Mutants of a nanobody against a TerB family tellurite resistance protein

The target is a TerB family tellurite resistance protein from a Myxococcales bacterium, and the sequence shown may be one domain of it: MTLDDLEPHERLAFAGLVRTMVRADGVLTAAESAALSTLAREVGSLRFWRCMTEAQQALPDMEDLSDAARNVSRPPVQQWIYEVLVGMAAADGNMGEAEGRLLDWLRALWGL
The binder is a nanobody (VHH) of 112 residues, and its starting sequence is: EVQLVESGGGLVQAGGSLRLSCVASGIISDLNYMAWYRQPPGNERDWVATILYDDLFYADSVKGRFTVSRDNAKNTLYLQMNSLEPEDTATYYCWDLNRDIWGQGTLVTVSS

Predicted complex (target, then binder):
Amino acid sequence: MTLDDLEPHERLAFAGLVRTMVRADGVLTAAESAALSTLAREVGSLRFWRCMTEAQQALPDMEDLSDAARNVSRPPVQQWIYEVLVGMAAADGNMGEAEGRLLDWLRALWGL
Amino acid sequence: EVQLVESGGGLVQAGGSLRLSCVASGIISDLNYMAWYRQPPGNERDWVATILYDDLFYADSVKGRFTVSRDNAKNTLYLQMNSLEPEDTATYYCWDLNRDIWGQGTLVTVSS
Repeated sequence: MTLDDLEPHERLAFAGLVRTMVRADGVLTAAESAALSTLAREVGSLRFWRCMTEAQQALPDMEDLSDAARNVSRPPVQQWIYEVLVGMAAADGNMGEAEGRLLDWLRALWGL
Repeated sequence: EVQLVESGGGLVQAGGSLRLSCVASGIISDLNYMAWYRQPPGNERDWVATILYDDLFYADSVKGRFTVSRDNAKNTLYLQMNSLEPEDTATYYCWDLNRDIWGQGTLVTVSS
């Protein structure tokens, strides 16, 4: 699945969740940086950074992120986003507590 | 009209340093959503670094060697490149993510 397969509101939620995951532990590690580089390359770095810019502007807090995530209604998209976030959280071999909480929240939201 | 102009490129020996500048002209009051890309000879443009407001992201290949900074008073984005390697040889571009505007590029050649 690529960003072209997502609707605009799904891309916004995806980028918002990625941004929140990366910030969950405060400091971007070498493993997280590598995971971001790989993700950006796989989904198309130009579009990826545009979506990240839009998410930073449109989803400034958790309430906005929650609304965006709730609007992702297609199960294949929900599953794909969740799997991408799991891969990012596991990049350094250990999942942080904040990253785990975000994934648990998202799994409950989408009934995964 | 808004334009981005890169400068500071040139020939440098491996291990050396360069500082690139990206000057924004026109009505740009902030450089909050910016990126650096590079295009090695005969290759596609490759992501280097991104600023999303206060968040800085670096490609794994440049992390620890390159630093992005801003001088809003001069409407200038900087890329400080240290410990340069021959594989850093490329044309470097700045990109205003919010306006989707690219500069014309500045060539960096790193000799062994």

Residues are numbered sequentially along each chain as shown, so nanobody numbers do not follow an antibody scheme. All structures and outcomes here are computed by a structure prediction model; none has been checked by experiment.

In the starting model, the nanobody sits on a largely helical face of the target. W49 lies at the centre of the site, touched by binder residues W47 (framework), T50, L52 and F57 (CDR2) and L97 (CDR3). On one side, target residues L28 and L36 form an apolar patch under F57, with R23 close by, paired with binder D55. On the other, target R50 forms a salt bridge with binder D100 and also meets W95. Target T53, Q56 and Q57 offer a more polar edge to binder Y33 (CDR1) and N98 (CDR3). Binder framework residues Y37 and W102 pack on target L46. Each mutant below is compared with the parent sequence, meaning the best design up to that point.

1. Against the parent sequence, L52A + Y53V + D100L likely loses on binding, and by a wide margin. In the parent, L52 in CDR2 packs on target W49, M52 and T53, its neighbour Y53 makes only slight contact with Q56, and D100 in CDR3 forms a salt bridge with R50. The model finds no dependable placement for the mutant, so there are no new contacts to read. A plausible reason is that alanine gives up most of the apolar surface of L52 while leucine cannot pair with the charge of R50, but the three mutations are not separated. The parent sequence is unchanged.

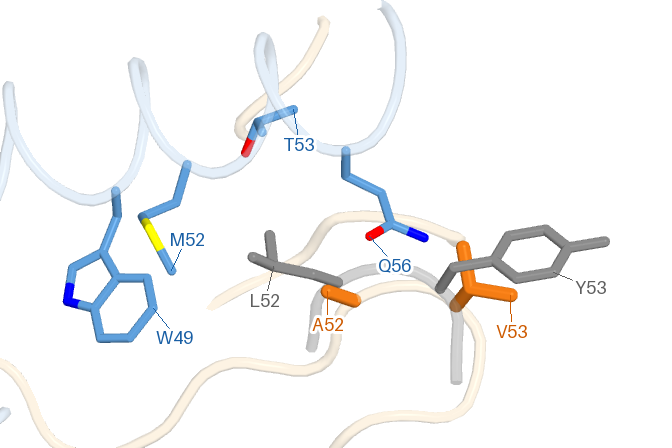
Close-up of L52A and Y53V, with the old side chains in gray, the new ones in orange and target residues W49, M52, T53 and Q56 in blue. Each close-up shows one of several predicted models, with close polar atoms joined by dashes; the text follows the consensus of the predictions, so the two can differ.

2. Following L97Y + D100P, predicted binding to the target is reduced. Both positions are in CDR3. L97 packs on target W49 and T53, and its backbone hydrogen-bonds to R50. Y97 instead packs on S37 and W49 and hydrogen-bonds to S33, in a shifted pose. P100 keeps no steady contact, where D100 had a salt bridge with R50. Proline has no charge to offer R50, which may contribute to the loss. The parent sequence is kept.

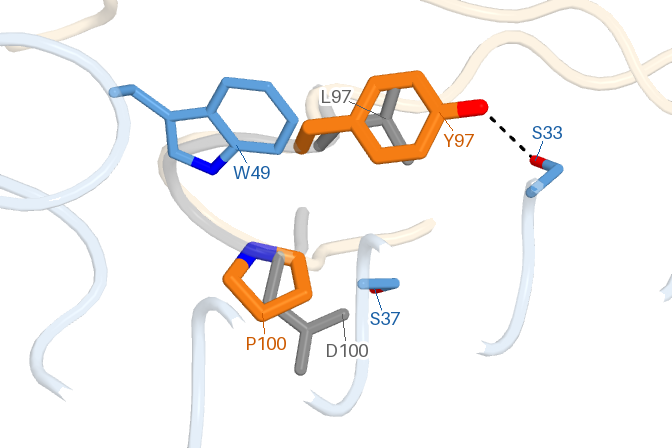
Close-up of L97Y and D100P with target residues S33, S37 and W49.

3. The N98R + D100N mutant is predicted to bind the target better, and it becomes the parent sequence. In CDR3, N98 hydrogen-bonds to target Q57, whereas R98 packs against that residue. D100 loses its charge on becoming asparagine, so the salt bridge with R50 goes, but N100 still hydrogen-bonds to R50 and packs on it. The contacts do not clearly explain a gain that comes with a lost salt bridge, and the two mutations cannot be credited separately.

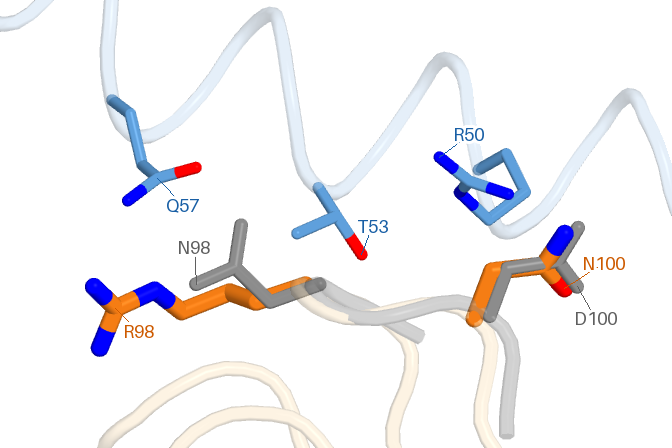
Close-up of N98R and D100N with target residues R50, T53 and Q57.

4. Against the parent sequence, Y33S + D55W + L97V likely wins on binding, and it is carried forward as the new parent. In CDR1, Y33 packs on target T53, Q56 and Q57; the smaller S33 keeps only T53, adding a hydrogen bond to it. In CDR2, D55 gives up its salt bridge with R23, and W55 packs on V22, R23 and L28. In CDR3, V97 still packs on W49, now also touches R50, and keeps its backbone hydrogen bond to R50. Nearby, T50 gains a hydrogen bond to W49, while L52 loses its packing there. The broad apolar surface of tryptophan suits V22 and L28, which may help, though the three changes arrive together.

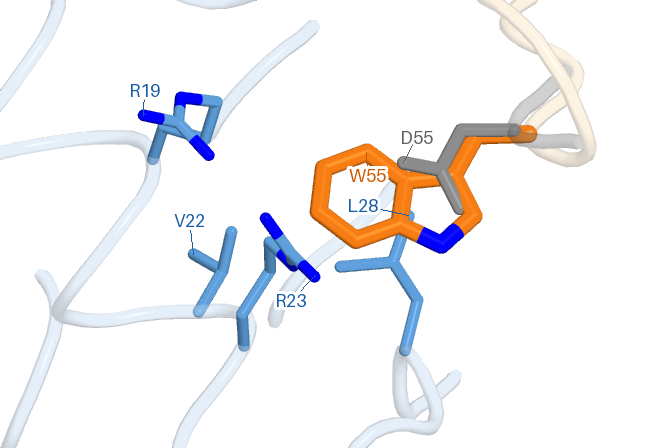
Close-up of D55W with target residues R19, V22, R23 and L28.

5. Following L52V + W55N, predicted binding to the target is greatly reduced. Both residues are in CDR2: L52 packs on target M52, and W55 covers V22, R23 and L28. No trustworthy pose emerges for the mutant, so what V52 and N55 would touch is unknown. Asparagine is small and polar, and probably a poor substitute for tryptophan beside V22 and L28, but the share owed to L52V is not known. The parent sequence stands.

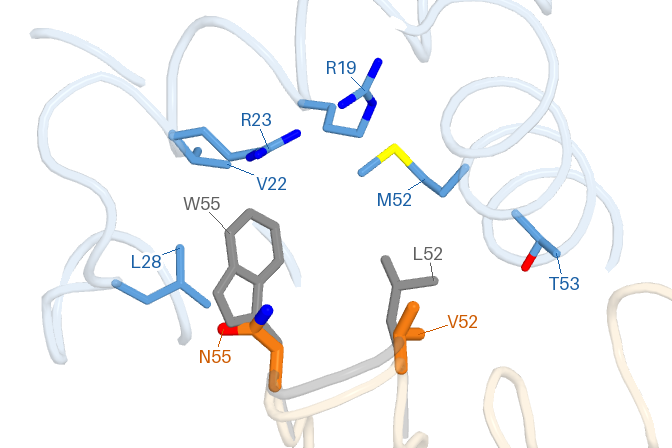
Close-up of L52V and W55N with target residues R19, V22, R23, L28, M52 and T53.

6. The L52F + F57S + R99Y mutant is predicted to bind the target far worse. In the parent, L52 packs on target M52, and F57, also in CDR2, packs on L28, S33, L36 and W49. R99 in CDR3 has only a marginal contact with R50. The model cannot settle the mutant on the target. Serine at 57 would remove apolar surface facing L28, L36 and W49, a likely contributor, although the larger side chain at 52 or the change at 99 could matter too. The mutant is not carried forward.

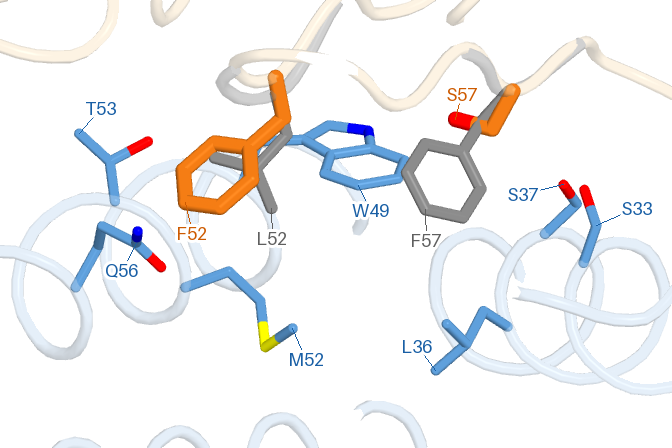
Close-up of L52F and F57S with target residues S33, L36, S37, W49, M52, T53 and Q56.

7. Against the parent sequence, L52Y + Y53V + W95S likely loses on binding, again heavily. L52 packs on target M52; Y53 packs on Q56 and hydrogen-bonds to Q57; W95 in CDR3 packs on L46 and R50. The prediction for the mutant is too uncertain to show what replaces these contacts. Trading W95 for serine strips away a large aromatic surface, which may explain part of the drop, but the triple change hides the individual effects. The parent sequence remains.

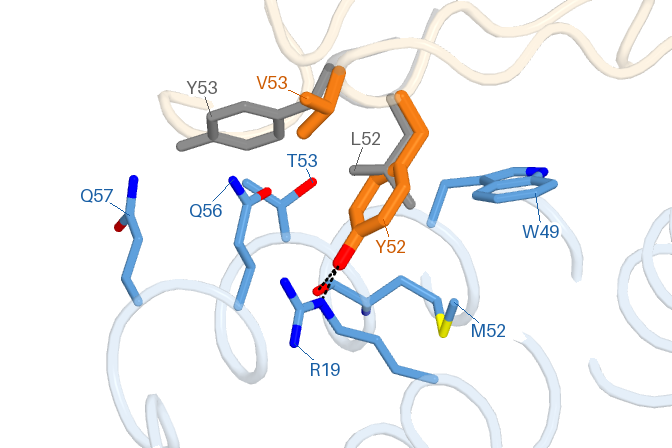
Close-up of L52Y and Y53V with target residues R19, W49, M52, T53, Q56 and Q57.

8. Following T50S + Y53S + R98S, predicted binding to the target is reduced. T50 in CDR2 hydrogen-bonds to target W49 and packs on it, but S50 holds no steady contact. S53 moves from Q56 and Q57 to a hydrogen bond with R19 and packing on W49. In CDR3, R98 packs on T53 with its backbone hydrogen-bonded to R50, whereas S98 turns to S45 and L46. The interface is rearranged rather than merely trimmed, so no single serine can be blamed. The parent sequence is retained.

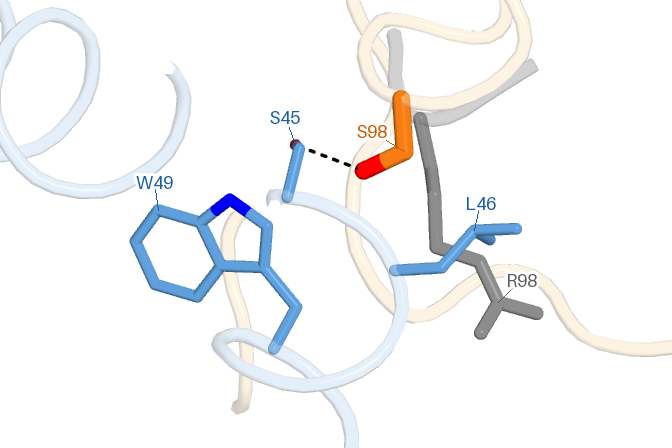
Close-up of R98S with target residues S45, L46 and W49.

9. The W55R + V97F + R98T mutant is predicted to bind the target far worse. The parent's W55 packs on target V22, R23 and L28; V97 packs on W49 and R50; R98 touches T53; and the backbones of V97 and R98 both hydrogen-bond to R50. The mutant's placement is unreliable, leaving no contacts to compare. Arginine at 55 would bring positive charge near R23, where repulsion is a reasonable suspicion, but the two CDR3 changes may also contribute. The parent sequence does not change.

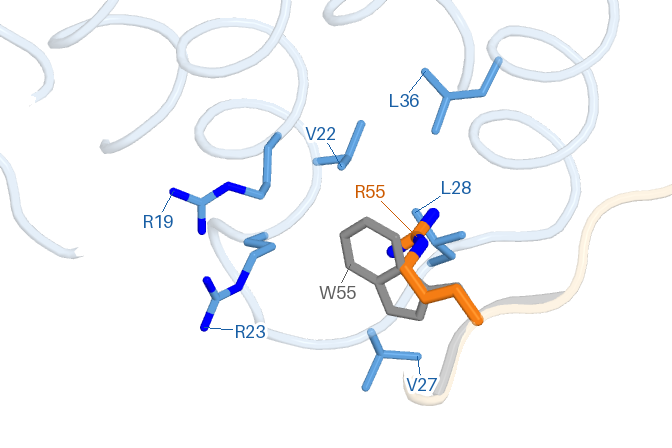
Close-up of W55R with target residues R19, V22, R23, V27, L28 and L36.

10. Against the parent sequence, Y53S + N100S likely ties on binding, and the parent sequence is kept. In CDR2, Y53 packs on target Q56 and hydrogen-bonds to Q57; S53 hydrogen-bonds to Q56 instead. In CDR3, S100 packs on R50 much as N100 does. L52 shifts from M52 to W49. Small polar side chains seem adequate at both positions, perhaps because each still finds its polar or charged neighbour.

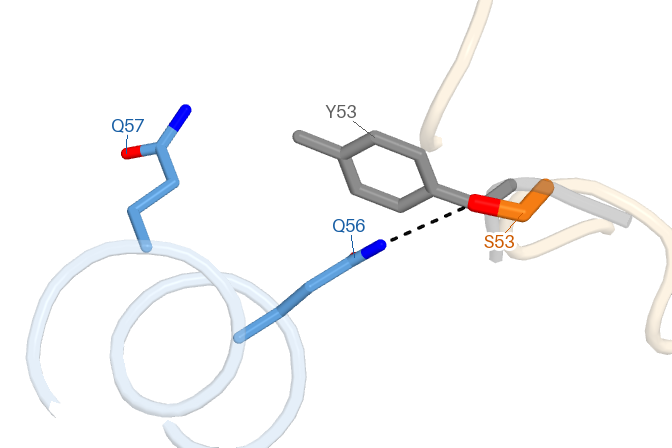
Close-up of Y53S with target residues Q56 and Q57.

11. Following T50L + R99Q, predicted binding to the target is greatly reduced. T50 hydrogen-bonds to target W49 and packs on it, while R99 hardly meets R50. The model offers no credible pose for the mutant. Leucine is bulkier than threonine and cannot make that hydrogen bond, which makes T50L the likelier culprit, though R99Q is not tested alone. The mutant is set aside.

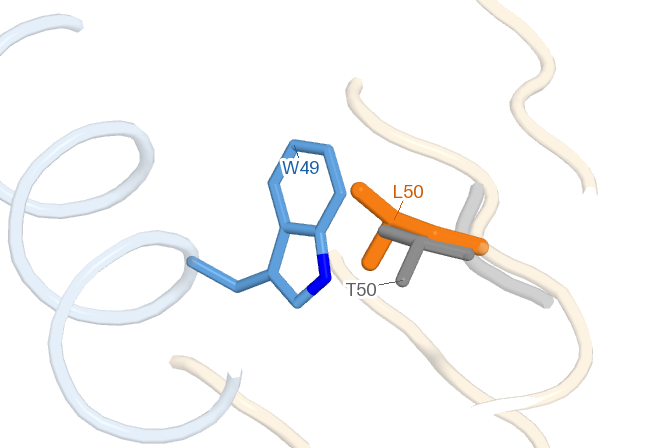
Close-up of T50L with target residue W49.

12. The Y53T + W55E mutant is predicted to bind the target worse. T53 on the binder hydrogen-bonds to target Q56, giving up the contact of Y53 with Q57. E55 forms salt bridges with R19 and R23 in place of the packing of W55 on V22, R23 and L28, and L52 gains contact with Q56. The new charge pairs do not rescue the design, which suggests that apolar cover counts for more here, with the caveat that position 53 changes as well. The parent sequence is unchanged.

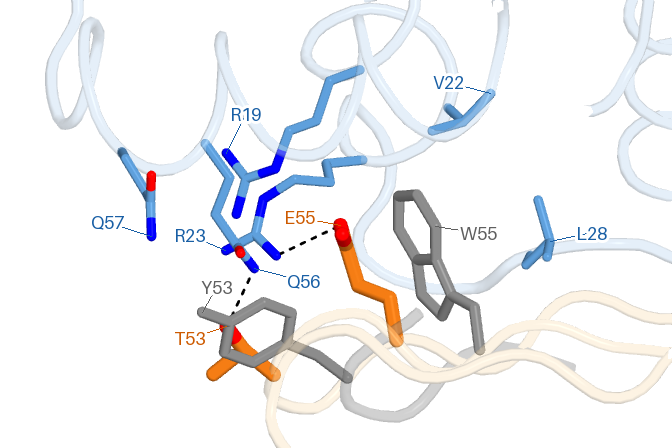
Close-up of Y53T and W55E with target residues R19, V22, R23, L28, Q56 and Q57.

13. Against the parent sequence, F57L likely wins on binding, and it becomes the parent. This mutation is made alone, so the gain belongs to it. L57 in CDR2 still packs on target L28, L36 and W49, losing only the contact of F57 with S33. Around it, W55 adds packing on L36 and M52, and D54 reaches G26. The smaller, still apolar leucine may leave room for W55 to settle more fully.

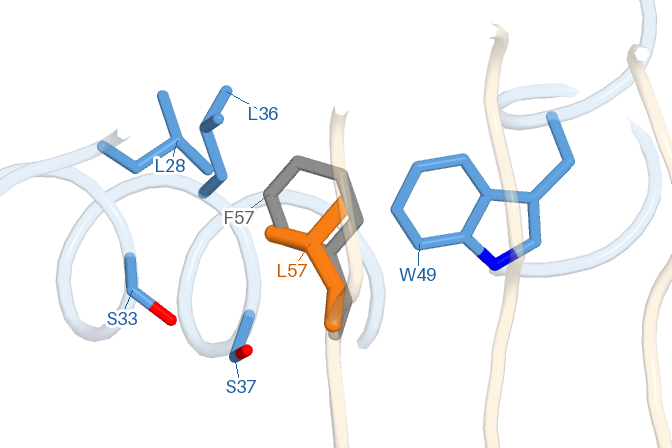
Close-up of F57L with target residues L28, S33, L36, S37 and W49.

14. Following R98Q, predicted binding to the target is essentially unaltered, and the parent sequence stays. In CDR3, both side chains pack on target T53 and Q57, and the backbone hydrogen bond to R50 persists. Q98 adds a hydrogen bond to Q57. The positive charge therefore seems unnecessary here, probably because a long polar side chain covers the same residues.

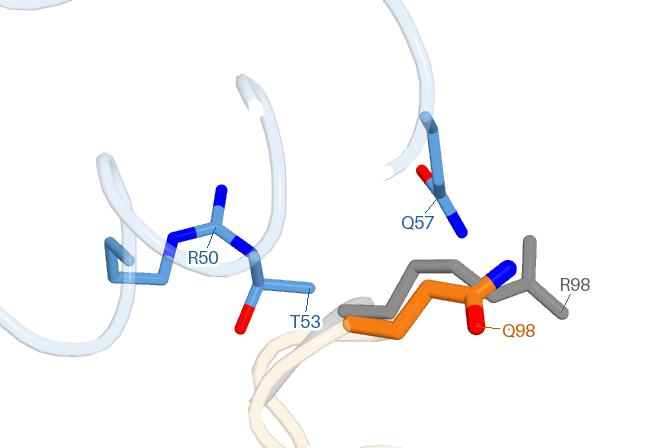
Close-up of R98Q with target residues R50, T53 and Q57.

15. The V97E mutant is predicted to bind the target far worse. V97, in the middle of CDR3, packs on target W49 and R50 and hydrogen-bonds to R50 through its backbone. With glutamate there, the model no longer yields a convincing pose. Nothing else changes, so the loss is due to this mutation. A charged side chain is probably a poor match for W49, even with R50 nearby. The parent sequence is kept.

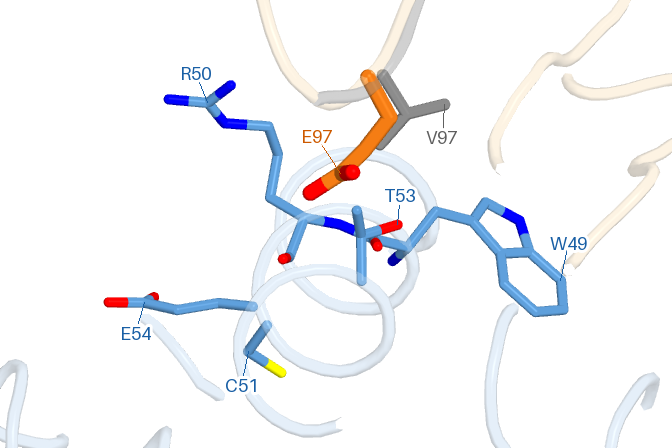
Close-up of V97E with target residues W49, R50, C51, T53 and E54.

16. Against the parent sequence, D54Q + Y58R + W95I likely loses on binding by a wide margin. In CDR2, Q54 still packs on target G26, but R58 loses the backbone hydrogen bond that Y58 makes to S37. In CDR3, I95 only grazes L46 and leaves R50, and R98 loses its backbone hydrogen bond to R50. Isoleucine is smaller than tryptophan and not aromatic, which may account for the thinner contact at 95, but the effects are not separated. The parent sequence stands.

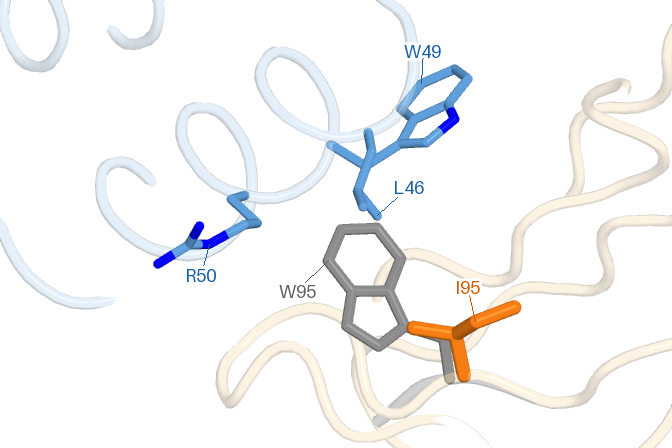
Close-up of W95I with target residues L46, W49 and R50.

The best design overall is therefore the F57L mutant, which differs from the start by Y33S, D55W, F57L, L97V, N98R and D100N and is predicted to bind far better than it: EVQLVESGGGLVQAGGSLRLSCVASGIISDLNSMAWYRQPPGNERDWVATILYDWLLYADSVKGRFTVSRDNAKNTLYLQMNSLEPEDTATYYCWDVRRNIWGQGTLVTVSS

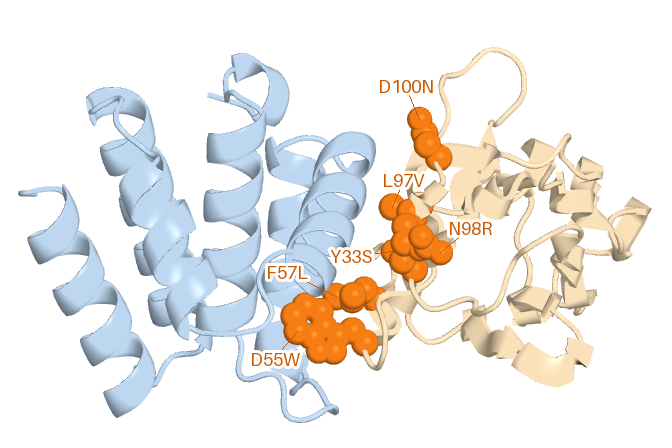
The whole final complex, with the target in pale blue, the binder in pale orange and the side chains that differ from the start as orange spheres.

The predictions favor an apolar core in the binder with polar contacts around it. At position 57, leucine is preferred to phenylalanine over target L28, L36 and W49, and this is tested alone. At 55, tryptophan covers V22, L28, L36 and M52; asparagine, arginine and glutamate all appear in losing mutants, though always with other changes. L52 is best left as leucine, since alanine, valine, phenylalanine and tyrosine all accompany large losses, again never alone.

In CDR3, position 97 wants a compact apolar side chain against W49. Glutamate there is clearly unfavorable by itself, while tyrosine and phenylalanine occur only in losing combinations. W95 is worth keeping over L46 and R50, with the same caution about combined changes. T50 appears to matter for its contact with W49.

The polar edge is more forgiving. Position 98 accepts arginine or glutamine near T53 and Q57, and serine at 53 and 100 together costs little. At 100, a small polar residue that meets R50 suffices, while proline and leucine appear only in losing mutants. S33 suits T53 within a winning combination. Framework residues Y37, W47 and W102 also contribute contacts but are never varied, so their importance is untested. Above all, the predictions advise against placing charge next to W49 or trading the apolar cover of W55 for salt bridges.